Researcher: The binder covers a helix of the target, lined with leucines and a phenylalanine, and reaches a loop beside it. The target is a Phage protein Gp138 N-terminal domain-containing protein from Paenibacillaceae, and the binder is a three-helix, 64-residue miniprotein.

Target: MRTDPAGGLSQLLSSFQDKLLSSLHVGFPCKVIKFDESKLTADVQPLIRTTSGDPAMLQGVPVLGQQWKIDGGTAQVYKPVLRQGDVVFVVCADQEIKNALNGSIASADTGRQHDPNDAVIVGVFGCSLSS

Starting binder: SAAAAVAQMRDKILARANQIRNLRERRRFIQDFYDLANEFPNTPPVRLMKSYLREMMAEVDRLQ

Structure prediction before any mutation:
Amino acid sequence: MRTDPAGGLSQLLSSFQDKLLSSLHVGFPCKVIKFDESKLTADVQPLIRTTSGDPAMLQGVPVLGQQWKIDGGTAQVYKPVLRQGDVVFVVCADQEIKNALNGSIASADTGRQHDPNDAVIVGVFGCSLSS
Amino acid sequence: SAAAAVAQMRDKILARANQIRNLRERRRFIQDFYDLANEFPNTPPVRLMKSYLREMMAEVDRLQ
Repeated sequence: MRTDPAGGLSQLLSSFQDKLLSSLHVGFPCKVIKFDESKLTADVQPLIRTTSGDPAMLQGVPVLGQQWKIDGGTAQVYKPVLRQGDVVFVVCADQEIKNALNGSIASADTGRQHDPNDAVIVGVFGCSLSS
Repeated sequence: SAAAAVAQMRDKILARANQIRNLRERRRFIQDFYDLANEFPNTPPVRLMKSYLREMMAEVDRLQ
């Protein structure tokens, strides 16, 4: 943080606003540490520092799959496969999602918002897709 | 006014802090704002902000 003795209340309030925004986790890149093929989850290391230390590793992050078809064809299921070292993008839900995954309208059990504990892996960056 | 702007920011910080259920993490979150405020000249509105942050931390301490 640059300190500026000529700064004023508006500079403090701007810095506070920036700090509030940084406490909300929306999306960020991670490196895959371990992939669990049976659960379709991964342990991942966030790659962007938001503090002076290394970000905490996230464990058991669900990985999204896809279903596709050609018009008139049969739907295909694409299950995720991740390798150690893949660079992925992670998105944090607005609220805790576990109670809604059965397809029912639900309330969250916690007050978490934009929290890394509610992250999902949405894709692999192209730099990791080369064979 | 200066006091009104400080009170608005207090309310935003408190609303976010109350979403952090782990009380040790909540206290640390509030302390980080207090530490940041110490990087600014200690004018009356900055002192007011720090007093609100101290009150928030004291409340967390009472819950622990």

Modeller: The structures are computer models, and every effect on binding is predicted from them, not measured. Each variant is compared with the parent, the best design up to that point.

Researcher: What do the binder mutations Arg21Ile and Phe33Tyr do?

Modeller: Predicted binding is unchanged. On the binder's second helix, Tyr33 keeps the old ring's packing against target Phe16, Lys19 and Leu20, adding a hydrogen bond to the Leu20 backbone. Loop residue 21 shifts from target Gly111 to Thr110, and binder Asp32 loses target Lys19. The starting design stays the parent.

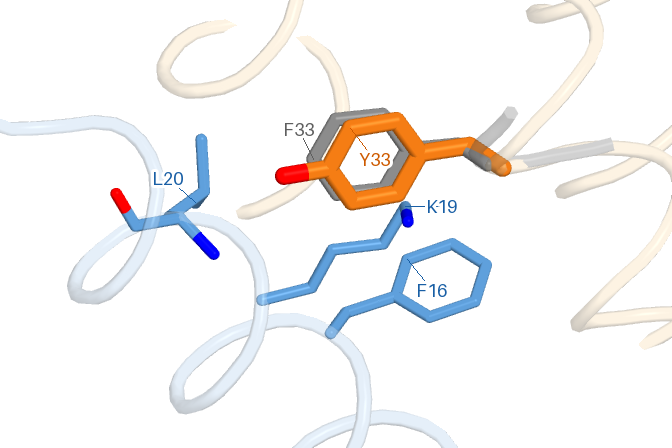
Phe33Tyr beside target Phe16, Lys19 and Leu20, with the old side chain gray, the new one orange and target residues blue. Dashes in these pictures mark polar contacts in a single prediction; a bond that most other predictions lack is treated as absent in the text.

Researcher: And Asp32Glu, Phe33Trp, Leu36Ile and Pro41Tyr together?

Modeller: That is a poorer predicted binder, with no reliable placement on the target. Binder Phe33 and Leu36 both lie against target Phe16 and Lys19 in the parent, so a larger ring and a differently branched neighbour may fit badly, though no single mutation can be blamed.

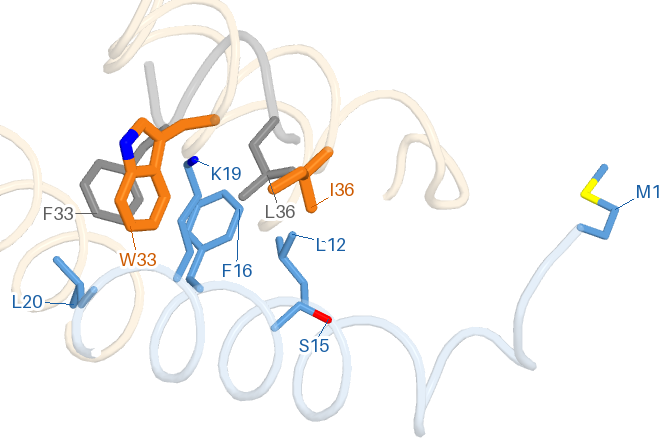
Leu36Ile and Phe33Trp near target Ser15, Phe16, Lys19 and Leu20.

Researcher: How about Val6Ala with Leu36Asn?

Modeller: Computed binding holds level, and the parent stays. In the first helix, the shorter Ala6 loses target Leu9. Asn36 still lies against target Phe16 and Lys19, and hydrogen-bonds to Ser15, which leucine only packed against. That bond may offset the lost hydrophobic contact.

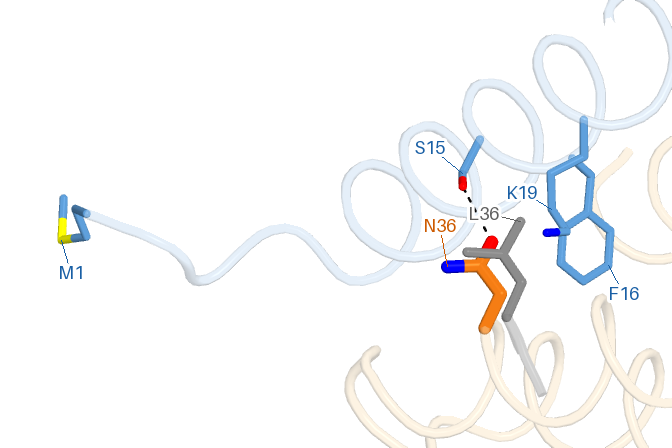
Leu36Asn with target Ser15, Phe16 and Lys19.

Researcher: What happens with Phe33Met alone?

Modeller: It comes out ahead in the prediction and becomes the parent. Methionine touches the same target residues, Phe16, Lys19 and Leu20. Elsewhere, binder Gln19 gains a backbone-to-backbone hydrogen bond with target Gln113, binder Glu25 bonds to target His25, and binder Arg21 packs against target Arg112, while some contacts along the target helix fade. A flexible side chain perhaps lets the binder settle toward the loop.

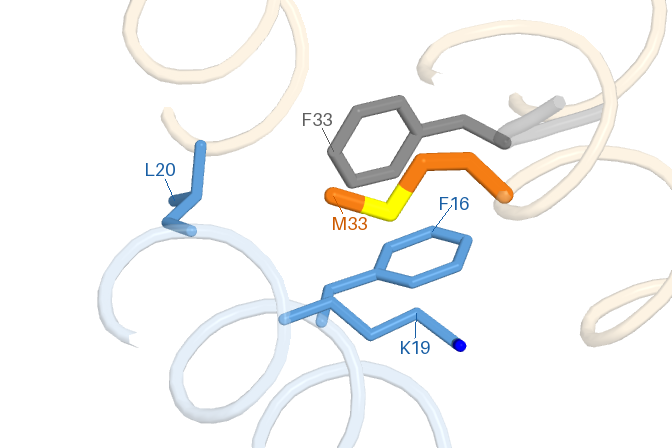
Phe33Met against target Phe16, Lys19 and Leu20.

Researcher: What about Arg28Glu and Phe40His?

Modeller: Computed binding goes down sharply. The charge reversal in the second helix gives up Arg28's contact with target Thr51. In the following loop, His40 keeps target Gln11 and Leu12 and bonds to Ser15, but loses Arg2 and Gly8. The newly gained contacts with target His25, Arg112 and Gln113 also go. The two mutations cannot be separated here.

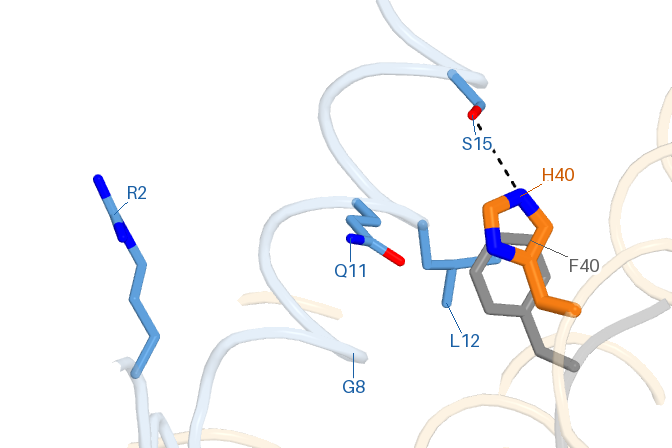
Phe40His among target Gly8, Gln11, Leu12 and Ser15.

Researcher: And Ile13Val with Arg21Tyr?

Modeller: This is expected to be a stronger binder, and both mutations carry forward. Binder Arg21 sat close to target Arg112, positive against positive. Tyrosine keeps that packing and the backbone hydrogen bond to target Asp115, plausibly without the repulsion. The smaller Val13, in the first helix, only grazes target Phe16, which binder Ala37 and Leu53 now reach. Either mutation could contribute.

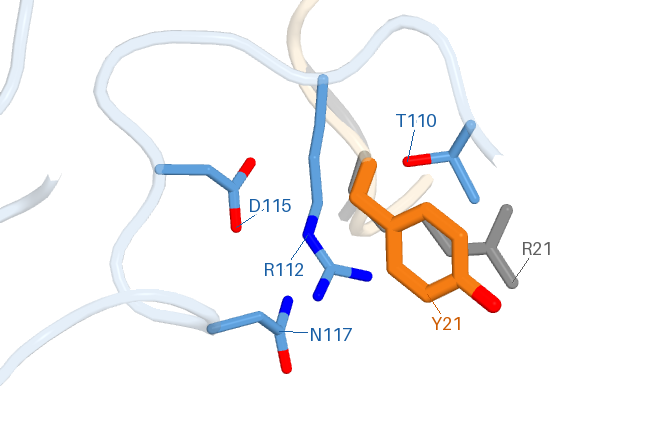
Arg21Tyr near target Arg112 and Asp115.

Researcher: What does Phe40His do by itself?

Modeller: Predicted binding is unchanged, so it is not kept. Histidine preserves the packing on target Gln11 and Leu12 and adds a hydrogen bond to Ser15. Its tolerance here suggests that the earlier drop came from Arg28Glu or the pairing, although the parent differs.

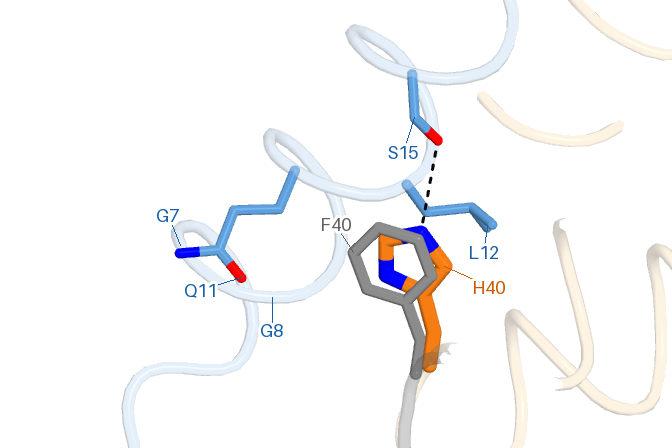
Phe40His beside target Gln11, Leu12 and Ser15.

Researcher: How do Arg16Leu and Phe29Asn fare?

Modeller: The variant falls far behind in the prediction, with no dependable bound arrangement. In the parent's first helix, Arg16 packs on target Leu20 and Leu24 and hydrogen-bonds to Ser23 and the Gln113 backbone, bonds a leucine side chain cannot make. Binder Phe29 covers target Leu20 and Ser23, so both mutations probably weaken the same patch.

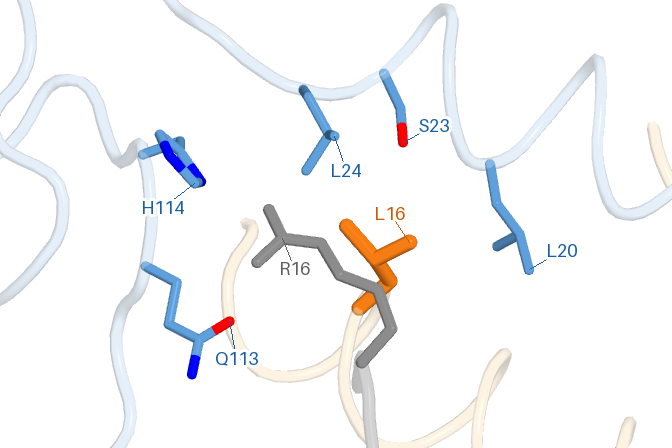
Arg16Leu near target Leu20, Ser23, Leu24 and Gln113.

Researcher: And Tyr21Phe?

Modeller: The prediction is level with the parent, which stays. Phenylalanine keeps the contact with target Arg112 and the backbone bond to Asp115, and also touches Thr110. The tyrosine hydroxyl appears dispensable.

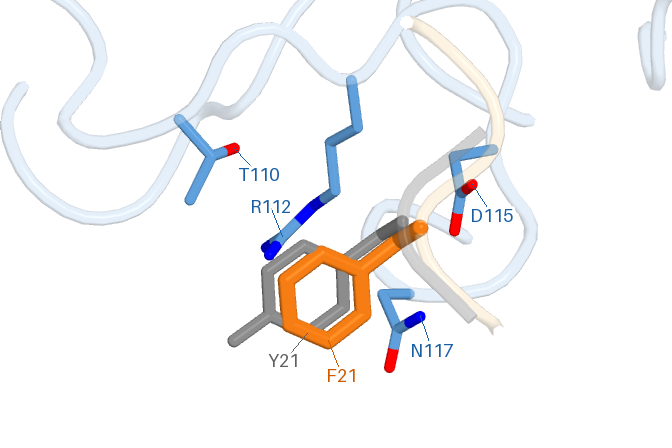
Tyr21Phe with target Thr110, Arg112 and Asp115.

Researcher: What of Met9Leu, Gln19Ala, Tyr21Arg and Phe40Gln?

Modeller: Predicted binding is greatly reduced, and the binder's position becomes uncertain. The mutations alter its contacts all along the site: Met9 with target Leu13 and Phe16, Gln19 with target Gln113, and Phe40 with target Gln11 and Leu12. They also restore a positive charge where Tyr21 faced target Arg112. Their separate effects are unknown.

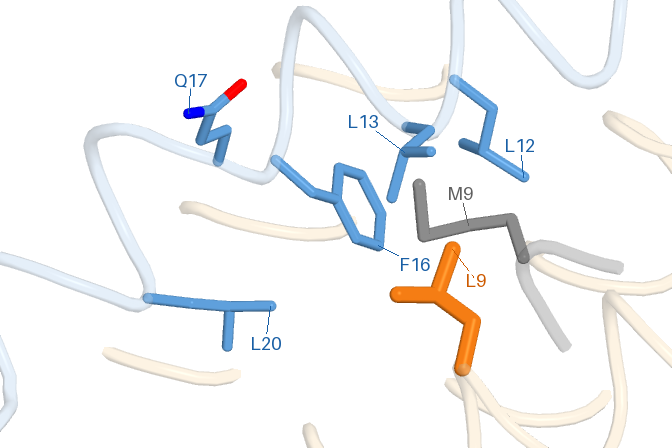
Met9Leu near target Leu13, Phe16 and Gln17.

Researcher: And Ile20Asn with Leu36Met?

Modeller: It is a much poorer predicted binder. Met36 keeps target Ser15 and Phe16 and adds Lys19, while loop residue 20 loses its faint contact with target Asp115. The hydrogen bonds to target His25, Gln113 and Asp115 disappear. Isoleucine may help shape the binder's loop, or Met36 may shift the binder.

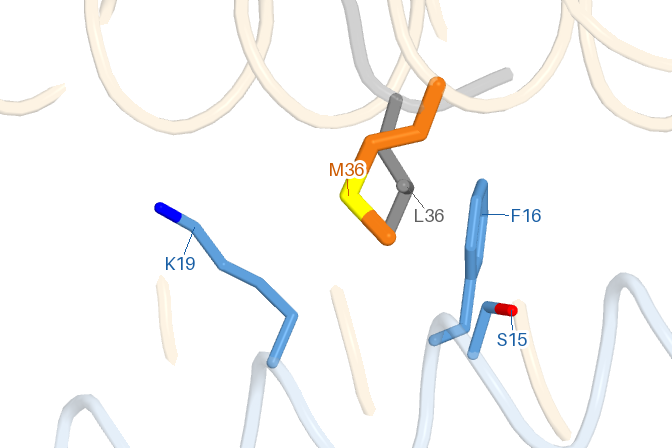
Leu36Met against target Ser15, Phe16 and Lys19.

Researcher: What does Gln19Thr do?

Modeller: Computed binding goes down. At the end of the first helix, threonine keeps glutamine's packing and backbone bond with target Gln113 and even adds Arg112, so the contacts do not explain the loss.

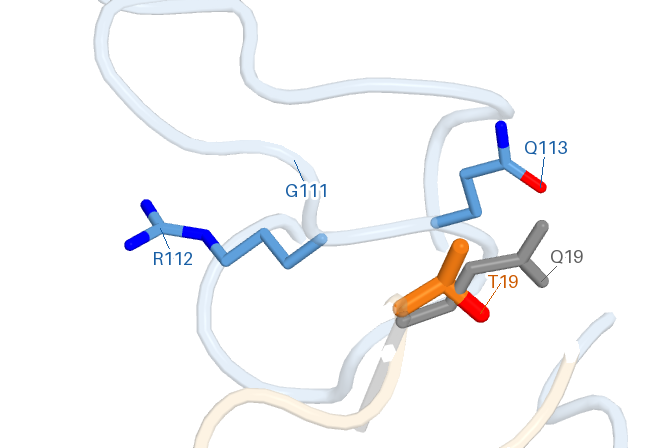
Gln19Thr beside target Arg112 and Gln113.

Researcher: And Pro41Asp?

Modeller: Predicted binding stays about the same, and the parent is retained. Neither side chain makes lasting contact with the target from this loop position, which probably leaves room for a charge.

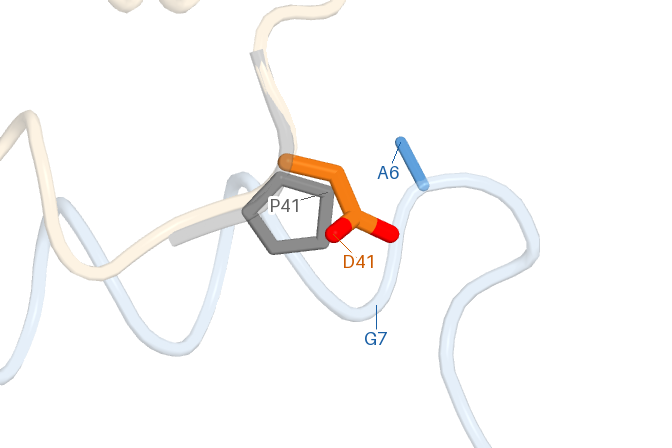
Pro41Asp near target Ala6 and Gly7.

Researcher: How about Arg16Glu with Met33Phe?

Modeller: The pair is expected to be a far weaker binder. Glu16 keeps only target Leu20, losing Leu24 and arginine's hydrogen bonds, which a carboxylate cannot donate. Phe33 touches the same residues as methionine, yet the binder's other bonds to target His25, Gln113 and Asp115 vanish. Both mutations may share the cost.

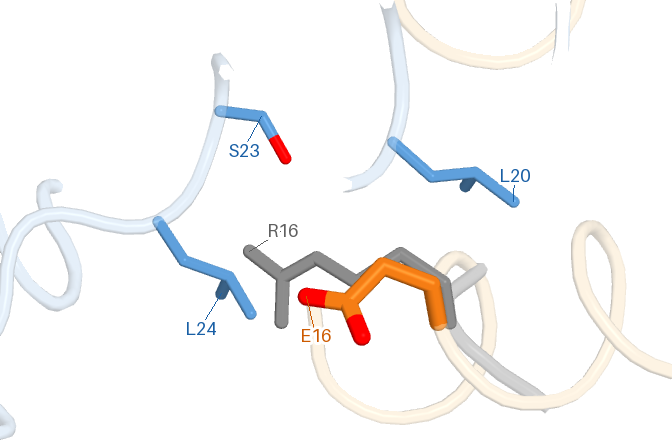
Arg16Glu near target Leu20, Ser23 and Leu24, with the old binder laid onto the new pose.

Researcher: What about Lys12Gln, Phe29Ile, Asp32Glu and Phe40His?

Modeller: Predicted binding is improved, and all four enter the parent. Where Asp32 only brushed target Lys19, the longer Glu32 packs against it and forms a salt bridge. His40 keeps target Leu12 and trades Gln11 for Gly8, bonding to its backbone. Ile29 loses target Leu20, which binder Val13 picks up, and residue 12 stays marginal. The salt bridge is a plausible contributor, but no variant isolates it.

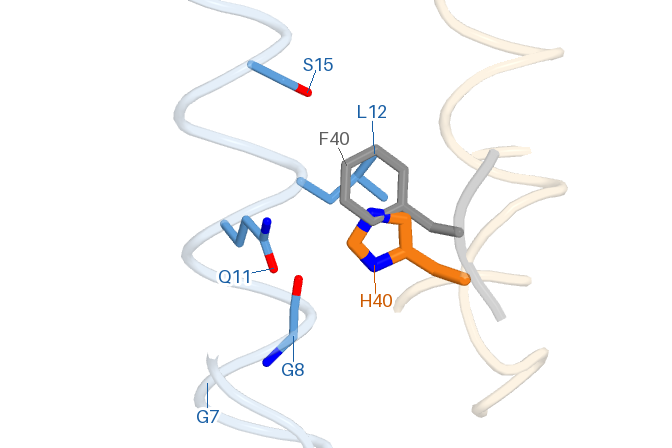
Phe40His with target Gly8, Gln11 and Leu12.

Researcher: What does Gln19Thr do on this parent?

Modeller: Computed binding is essentially unchanged, so glutamine stays. Threonine again keeps target Gln113 and adds Arg112. The same contacts accompanied a drop before, so the effect seems to depend on the surrounding sequence.

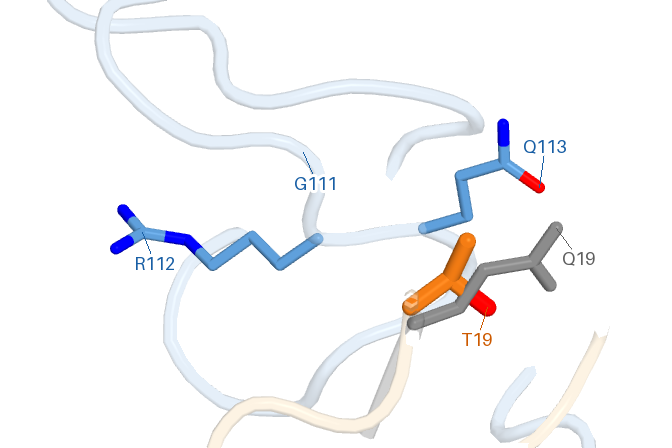
Gln19Thr next to target Gly111, Arg112 and Gln113.

Researcher: And Met33Phe alone?

Modeller: It comes out far behind in the prediction. The ring still meets target Phe16, Lys19 and Leu20, but binder Val6, Val13 and Glu25 lose packing on target Leu9, Leu20 and His25, respectively, while contacts around Phe16 grow. The rigid ring may reseat the binder less favorably. This also means Arg16Glu need not explain the whole earlier loss.

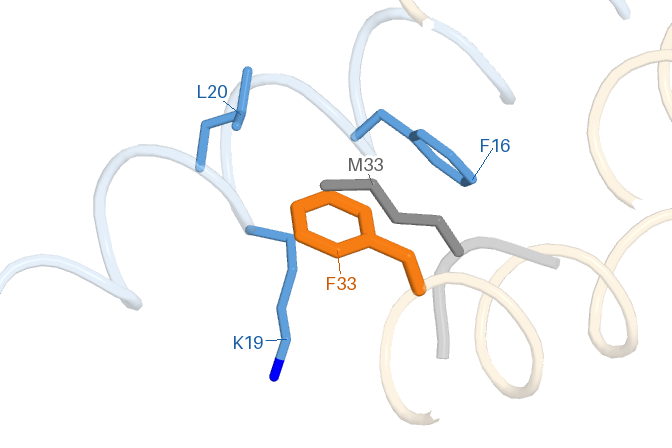
Met33Phe beside target Phe16, Lys19 and Leu20.

Researcher: What happens with Ala2Leu and Glu25Phe?

Modeller: Predicted binding is reduced. Near the binder's N-terminus, Leu2 packs on target Ala6 and Leu9, where alanine hardly reached. At the start of the second helix, Phe25 touches target Ser23 and His25 but cannot make glutamate's hydrogen bond to His25. Binder His40 also loses its bond to target Gly8. The added packing apparently does not repay those losses.

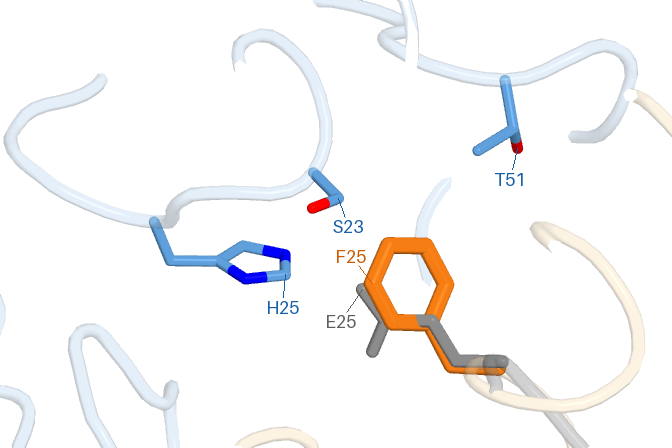
Glu25Phe near target Ser23 and His25.

Researcher: Which design is best overall?

Modeller: The one carrying Lys12Gln, Ile13Val, Arg21Tyr, Phe29Ile, Asp32Glu, Phe33Met and Phe40His. It is a far better predicted binder than the start, with a confidently modelled interface.

Final binder: SAAAAVAQMRDQVLARANQIYNLRERRRIIQEMYDLANEHPNTPPVRLMKSYLREMMAEVDRLQ

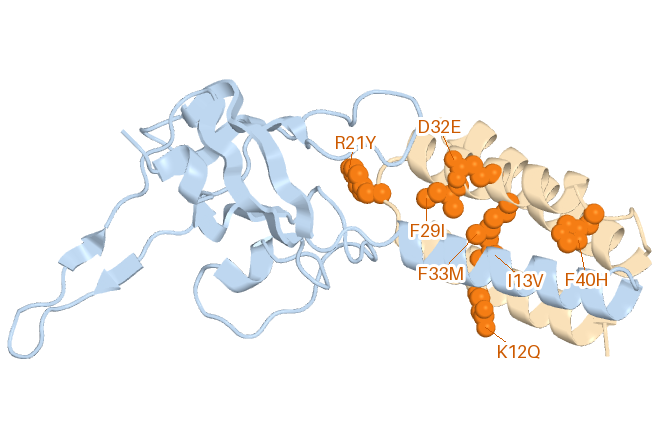
The final complex, with the target pale blue, the binder pale orange and side chains that differ from the start as orange spheres.

Researcher: So what does this target want from a binder?

Modeller: The predictions favor hydrophobic cover over target Leu9, Leu12, Leu13, Phe16 and Leu20, supplied by binder Val6, Met9, Val13, Met33, Leu36, Ala37, Pro45, Met49 and Leu53. The clearest preference is flexible methionine over phenylalanine at binder position 33, even though both touch the same residues.

Around that core, they favor binder Arg16 bonding to target Ser23 and Gln113, binder Gln19 pairing backbones with Gln113, and an uncharged aromatic at binder position 21 against target Arg112. Binder Glu25, Arg28 and Glu32 appear suited to target His25, Thr51 and Lys19, respectively, though evidence for these and for Arg16 comes from combined mutations. Binder position 40 accepts phenylalanine or histidine, and 41 tolerates aspartate.

The things to avoid are a positive charge facing target Arg112, reversed charges at binder positions 16 and 28, and extra packing gained at the expense of hydrogen bonds to target His25, Gln113 and Asp115.